The target was a nickel transporter from Rhodobacterales, possibly a single domain of it.

Target sequence: MINWAQLKQLEEDLGPGDTADVISLFLTEVEEAIQELYAIPPDDGPKIAATLHFLKGCASNLGFEAFADNCARGEKQAENGQVADVSVAVVDQIYRGSKLLLLKEFTANLSAEC

Starting nanobody (VHH), numbered sequentially along the chain: EVQLVESGGGLVQPGGSLTLSCAASGFTFSDYSMAWYRQAPGKKRELVAYIRNPSRILYMDSVKGRFTISRDNAKNSVYLQMNSLRAEDTAVYYCAKAKPGGLGLLAKDIDYWGQGTLVTVSS

Predicted starting complex, target first:
């Protein structure tokens, strides 16, 4: 589920063109951070937790509630030494589902590279 | 303690140029996104430009093509080159440091602001 009220507030604050650019940058940063997650050694729990914390913040600003919740759970798991329970593939899958939903329901005005 | 010190503001005619500088201290500068915001009288503080690294830069439409943001991690500094200045660019310009885990694209994600430097564009 996407929190459309969050995205509407962003558009009211920035205007439609700037909102699309800000959203596109959030998506780029999220995709880059997910690639970083794949590369983090499994014994580096603090770095895994920090990266998930970053992803959680981006997800919240985009209104990606399911993605933010998954990142929050993963962050807590990594902090508690349960890094084996953090599935980067699941993080990636939930993100891609959220992005697809955003692009389908926001008009063609969003960049294809979002 | 974290300090952000802006400089380079002043009075300039329309079409003129200014370079703003922000010297940062008290944190690991290269770990954080930096931004320039501005606040015109009676208006909300608004994002102008954002930089995380040379491949992750964003400009608001109102300044795109006229302003250039850059950073020098060796000097702990962020810069804003402002060209083709217009009267509507008149504002106090603030250097901003993003919170840990934030991008700094939204004011709520900023944890430290500079004191500001005044830019006045007037005939």

All structures and binding effects described here were predicted by computation, and none was measured.

## Variant 1: L103Y and L105F

Two leucines in the binder's CDR3 loop became aromatic. L103 had rested against target F26, E29, F54 and C58, and L105 against target V22, L25 and F26. The variant was predicted to bind far more weakly than the starting design, which remained the parent sequence. No reliable complex emerged, possibly because this largely hydrophobic helical surface had too little room for the rings.

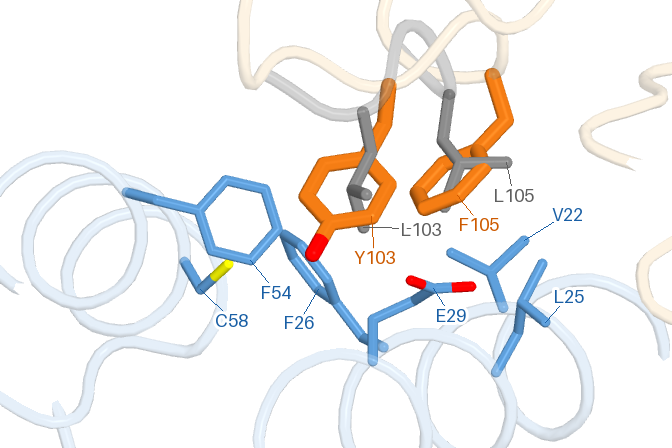
L103Y and L105F near target V22, L25, F26, E29, F54 and C58, with old side chains in gray, new ones in orange and target residues in blue. Throughout, dashed lines are the polar contacts of just the one model drawn; some don't hold up in repeat predictions, and the text doesn't count them.

## Variant 2: R52F and K108N

Binder R52, in CDR2, had formed a salt bridge with target E29, while K108, in CDR3, had hydrogen-bonded to target N61. The calculation strongly disfavored replacing the pair and could not place the binder with confidence. Losing the positive charge beside E29 was a plausible cause, although the two mutations were not separated.

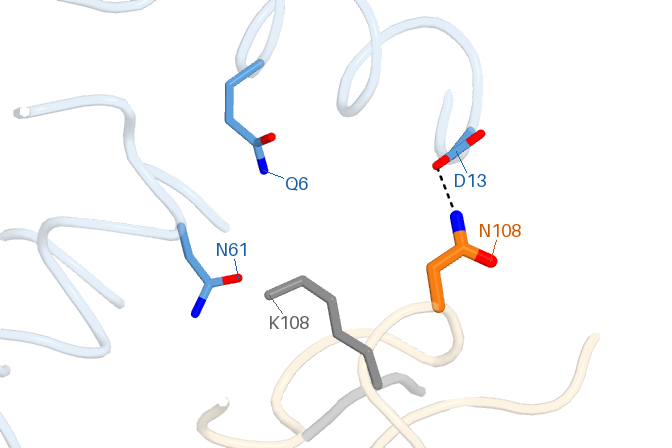
K108N with target Q6, D13 and N61.

## Variant 3: R52K and G101N

Here the arginine paired with target E29 became lysine, and CDR3 G101, which only grazed target H53 and F54, became asparagine. This variant ranked higher and became the parent sequence. K52 lay against target E29 and formed salt bridges with both E29 and E32. N101 packed against target H53 and hydrogen-bonded to it, while binder L103 lost its contact with target C58. Either the added charge pairing or the new hold on H53 could have supplied the gain.

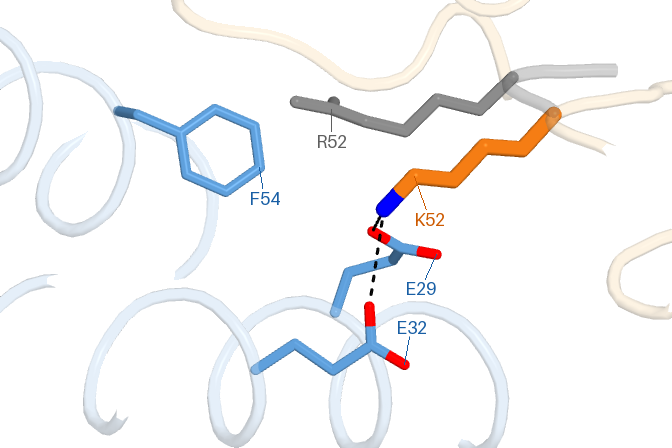
R52K with target E29, E32 and F54.

## Variant 4: K52A

Alanine replaced the binder lysine that bridged target E29 and E32. The mutation was predicted to be deleterious. A52 hardly reached E29 and could form neither salt bridge, suggesting that a long, positive side chain mattered opposite this acidic patch.

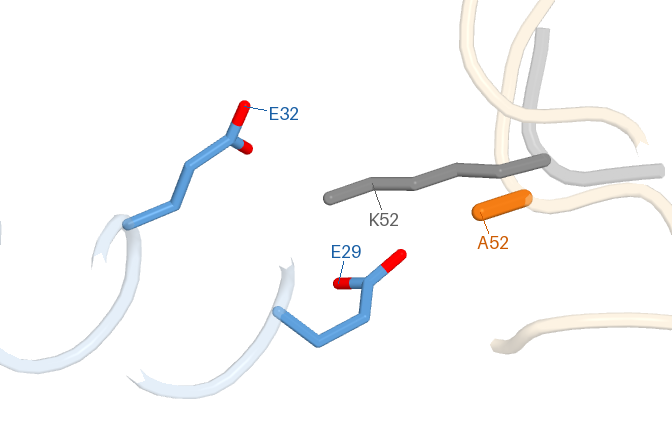
K52A with target E29 and E32.

## Variant 5: L58I, L105R and L106H

Three binder leucines changed together. L58, in CDR2, had contacted target D21, V22 and L25; L105 had covered target V22, L25 and F26; and L106 had leaned on target N61. The combination ranked far lower than the parent sequence and yielded no dependable binding geometry. Placing a charged arginine on the hydrophobic patch was a likely cost, though the other mutations may have contributed.

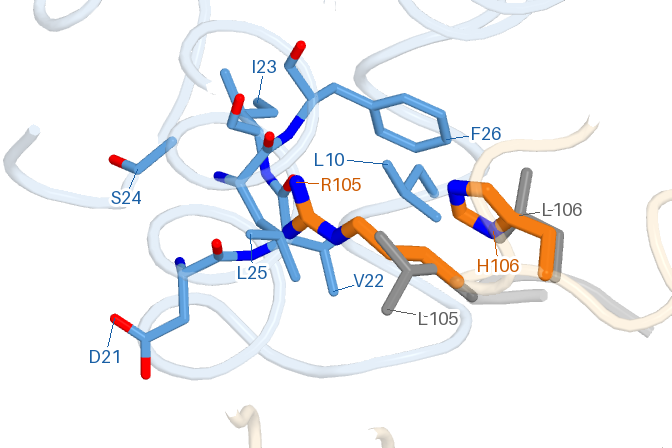
L105R and L106H, superimposed on the parent's pose, with target residues including L10, V22, L25 and F26.

## Variant 6: L106V

The CDR3 leucine lying against target N61 was shortened to valine. The resulting design was predicted to bind more tightly and took over as the parent sequence. V106 made only glancing contact with target L10 and N61, so the contacts did not explain the improvement.

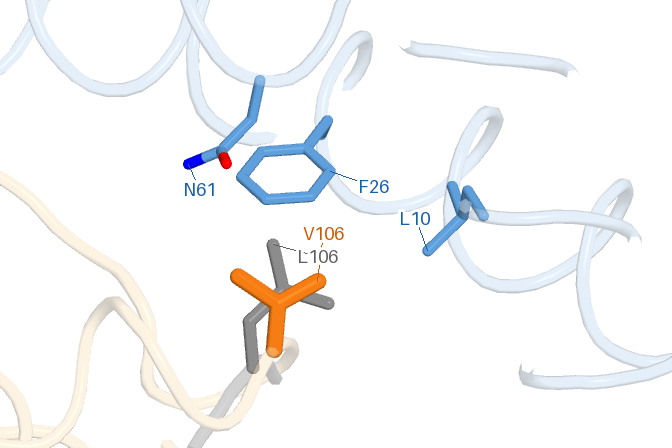
L106V with target L10, F26 and N61.

## Variant 7: N101D, L105D and D109I

All three mutations fell in CDR3. In the parent sequence, N101 sat against target H53 and G57, L105 covered target V22, L25 and F26, and D109 hydrogen-bonded to target N61. Together the changes were predicted to be strongly deleterious, and no convincing complex was found. Burying aspartate on a nonpolar patch would be costly, and an isoleucine side chain cannot hydrogen-bond, but neither explanation was tested alone.

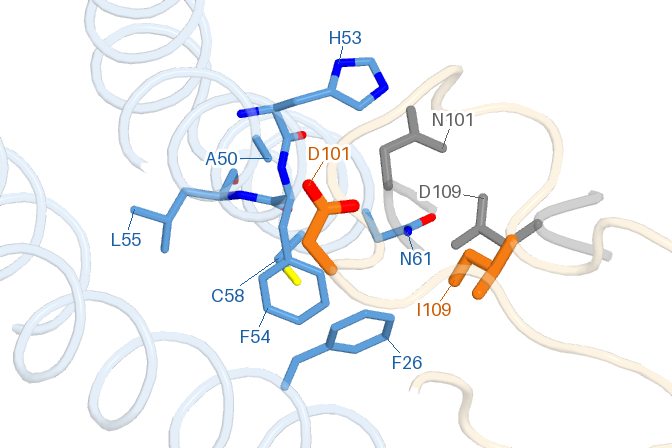
N101D and D109I, superimposed on the parent's pose, with target residues including H53, F54 and N61.

## Variant 8: S33G and N101L

Binder S33, in CDR1, had no persistent contact with the target, whereas N101 touched target H53 and G57. Changing them to glycine and leucine was heavily disfavored by the calculation. G33 also made no lasting contact, and L101 settled against target A50 and F54. These contacts offered no clear reason for so large a loss, though glycine might have loosened the binder's own structure.

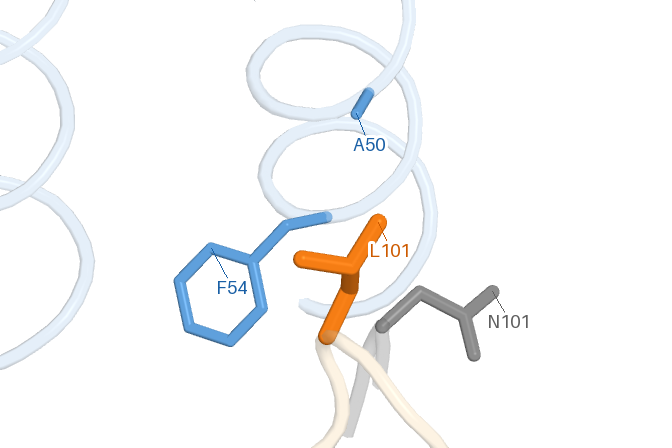
N101L with target A50 and F54, the parent binder superimposed on the variant's pose.

## Variant 9: N101L

The same leucine mutation was made alone, removing the asparagine beside target H53 and G57. This design ranked lower than the parent sequence, though less severely than variant 8. L101 packed against target A50 and H53, evidently a poor trade for the polar asparagine in this version of the loop. The milder loss implied that S33G had done additional harm.

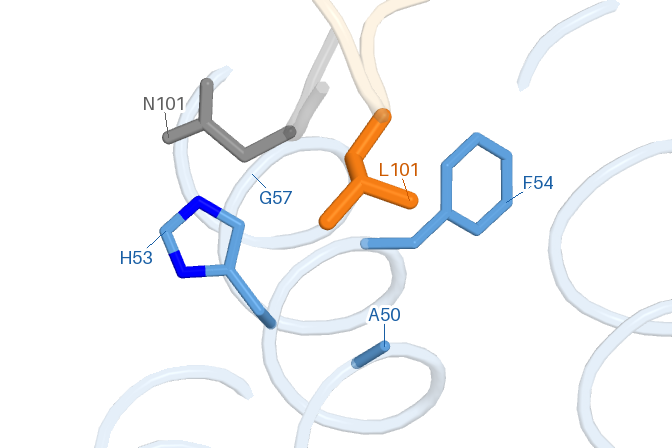
N101L with target A50, H53, F54 and G57.

## Variant 10: N101L, G102Y and I110Y

N101L was next combined with two tyrosines in CDR3. N101 had contacted target H53 and G57, G102 had just brushed target F54, and I110 had no consistent target contact. The calculation favored this combination, making it the new parent sequence.

L101 again met target A50 and H53, and Y102 also packed against H53. Y110 made no stable contact, and binder R56 lost a contact with target L25. Because N101L alone had been unfavorable, one or both tyrosines presumably made the difference. Y102 may have helped enclose the histidine ring, but an indirect effect of Y110 on the loop remained possible.

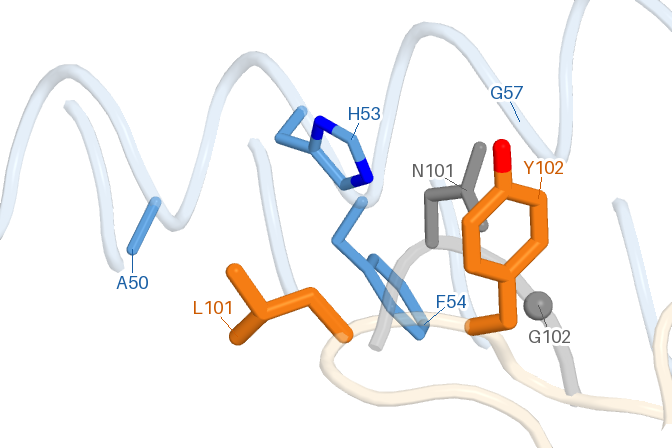
N101L and G102Y with target A50, H53, F54 and G57.

## Variant 11: K52Y and Y102H

Binder K52 now lay along target E29 and formed a salt bridge with it, while Y102 rested on target H53. With both replaced, the nanobody was predicted to bind much more weakly. Y52 had no sustained contact, and H102 only skimmed target H53 and F54. The loss probably reflected the missing charge pair, the reduced packing, or both.

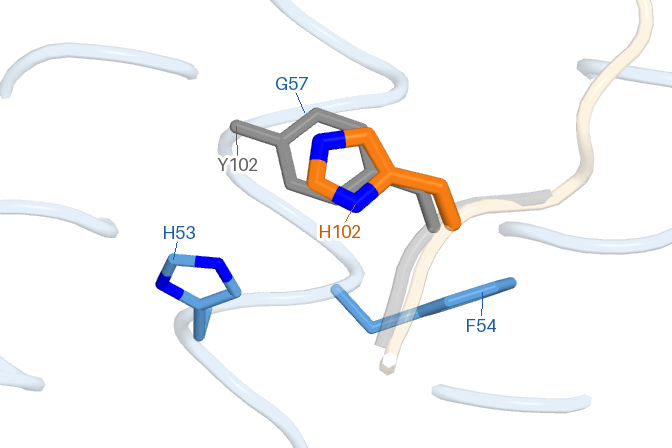
Y102H with target H53, F54 and G57.

## Variant 12: K52T

Threonine alone replaced the CDR2 lysine paired with target E29. The variant ranked far lower, and its position on the target was uncertain. As with alanine, a short, neutral side chain could not supply the salt bridge. The contacts did not show why threonine cost more than alanine had in an earlier parent sequence.

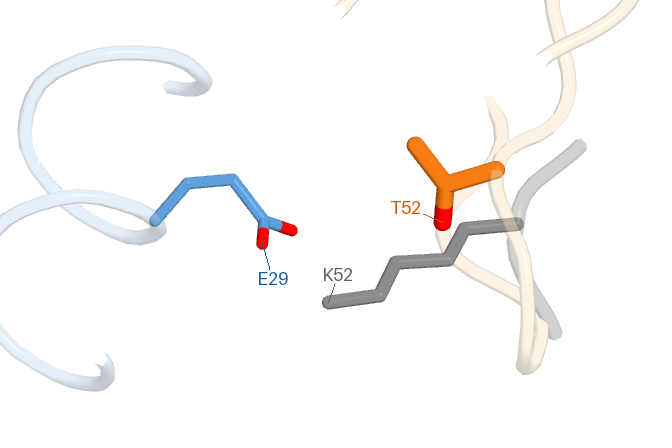
K52T with target E29.

## Variant 13: K52T, R56Y and Y59M

Two more CDR2 mutations accompanied K52T. Binder K52 had formed a salt bridge with target E29, R56 had bridged target E29 and E32, and Y59 had lightly touched target D18. The set was strongly disfavored by the calculation and gave no trustworthy complex. Both positive charges facing the glutamates were gone, but K52T had been so damaging alone that little could be inferred about its companions.

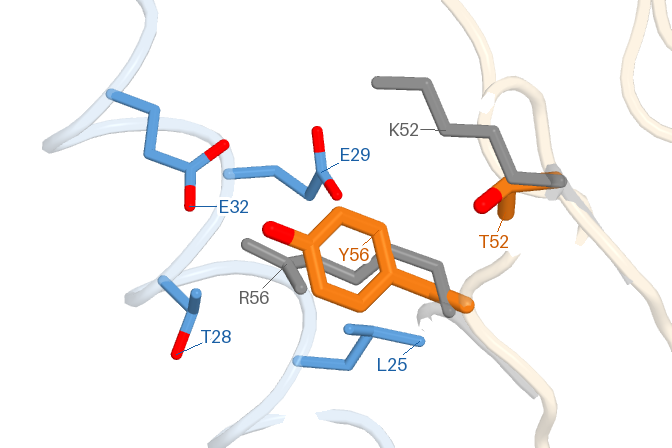
R56Y and K52T, superimposed on the parent's pose, with target L25, T28, E29 and E32.

## Variant 14: L103Y

One mutation from variant 1 was revisited alone, at the CDR3 leucine nestled among target F26, E29 and F54. It was predicted to be highly deleterious. No bound arrangement could be assigned with confidence, consistent with a site that accommodated an aliphatic side chain better than a bulky, rigid ring bearing a hydroxyl.

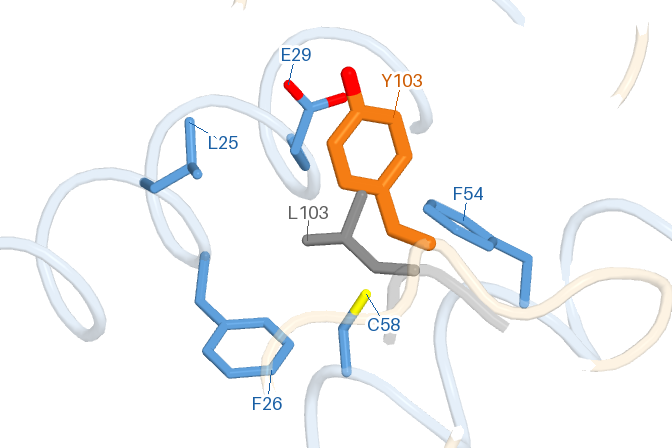
L103Y with target L25, F26, E29, F54 and C58.

## Variant 15: R56Q and L103M

Binder R56 had formed salt bridges with target E29 and E32, and L103 had contacted target F26, E29 and F54. The double mutant was predicted to bind more weakly. Q56 kept hydrogen bonds to both glutamates, and M103 retained the leucine's contacts while also reaching target L25 and C58. Binder K52, however, no longer packed against E29. Trading charge pairs for neutral hydrogen bonds may have outweighed the wider packing, although methionine itself could have been unfavorable.

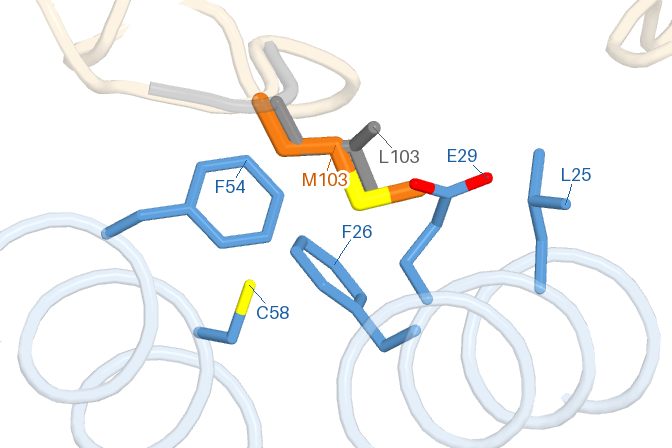
L103M with target L25, F26, E29, F54 and C58.

## Variant 16: P100K, L101Q and D109S

In CDR3, P100 had grazed target H53, L101 had packed against target A50 and H53, and D109 had hydrogen-bonded to target N61. Mutating all three produced a design that ranked far below the parent sequence, with no well-defined complex. Losing proline's rigidity, leucine's nonpolar surface or aspartate's hydrogen bond could each have played a part.

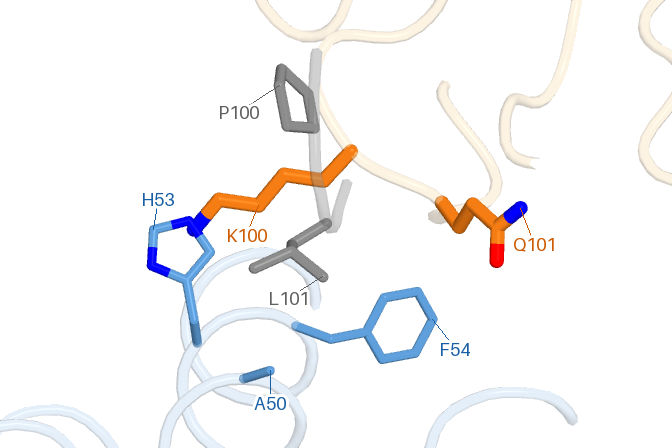
L101Q and P100K, superimposed on the parent's pose, with target A50, H53 and F54.

## Variant 17: L105M

Methionine replaced the CDR3 leucine covering target V22, L25 and F26. The calculation strongly disfavored it. M105 touched the same residues, while binder K52 lost its packing against target E29. These small changes did not account for the size of the drop, though leucine's branched shape may have fitted better than the more flexible methionine.

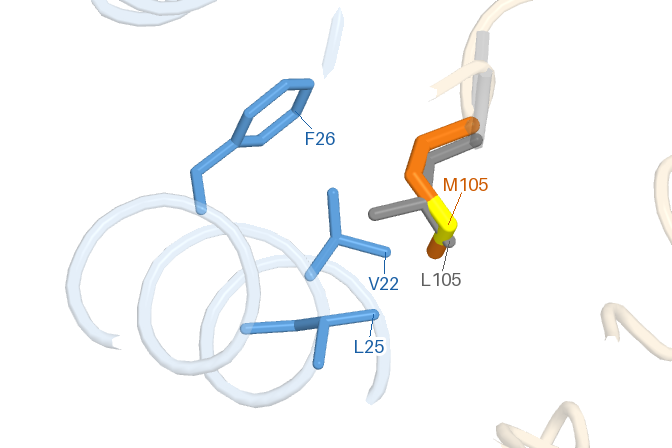
L105M with target V22, L25 and F26.

## The final design

Variant 10 was the best design overall. It carried R52K, G101L, G102Y, L106V and I110Y relative to the start, ranked far higher than that design, and had a confidently predicted interface.

Final sequence: EVQLVESGGGLVQPGGSLTLSCAASGFTFSDYSMAWYRQAPGKKRELVAYIKNPSRILYMDSVKGRFTISRDNAKNSVYLQMNSLRAEDTAVYYCAKAKPLYLGLVAKDYDYWGQGTLVTVSS

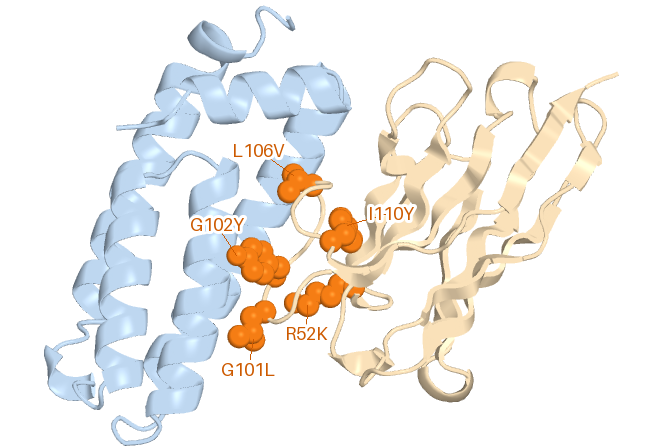
The whole final complex, with the target in pale blue, the binder in pale orange and side chains that differ from the start as orange spheres.

## What the predictions favored

Against the target's hydrophobic surface around V22, L25, F26 and F54, the predictions favored leucines at binder positions 103 and 105, flanked by binder Y50 and L58. Opposite target E29 and E32, they favored long, positive side chains, with the clearest evidence for K52 and less direct support for R56. Around target A50 and H53, binder L101 and Y102 supplied nonpolar and aromatic packing, favored as a set with Y110. At binder position 106, valine was preferred to leucine.

The final model also had hydrogen bonds from binder K108 and D109 to target N61. In the binder's framework, K44 and K64 formed salt bridges with target D13 and D21, respectively, and M60 and D61 contacted target D18. None of these was tested individually.

The changes to avoid, by these predictions, were removing the charge at binder position 52, putting tyrosine at 103, and replacing L105, even with methionine. S33G also appeared harmful, and leucine at 101 was disfavored without the accompanying tyrosines.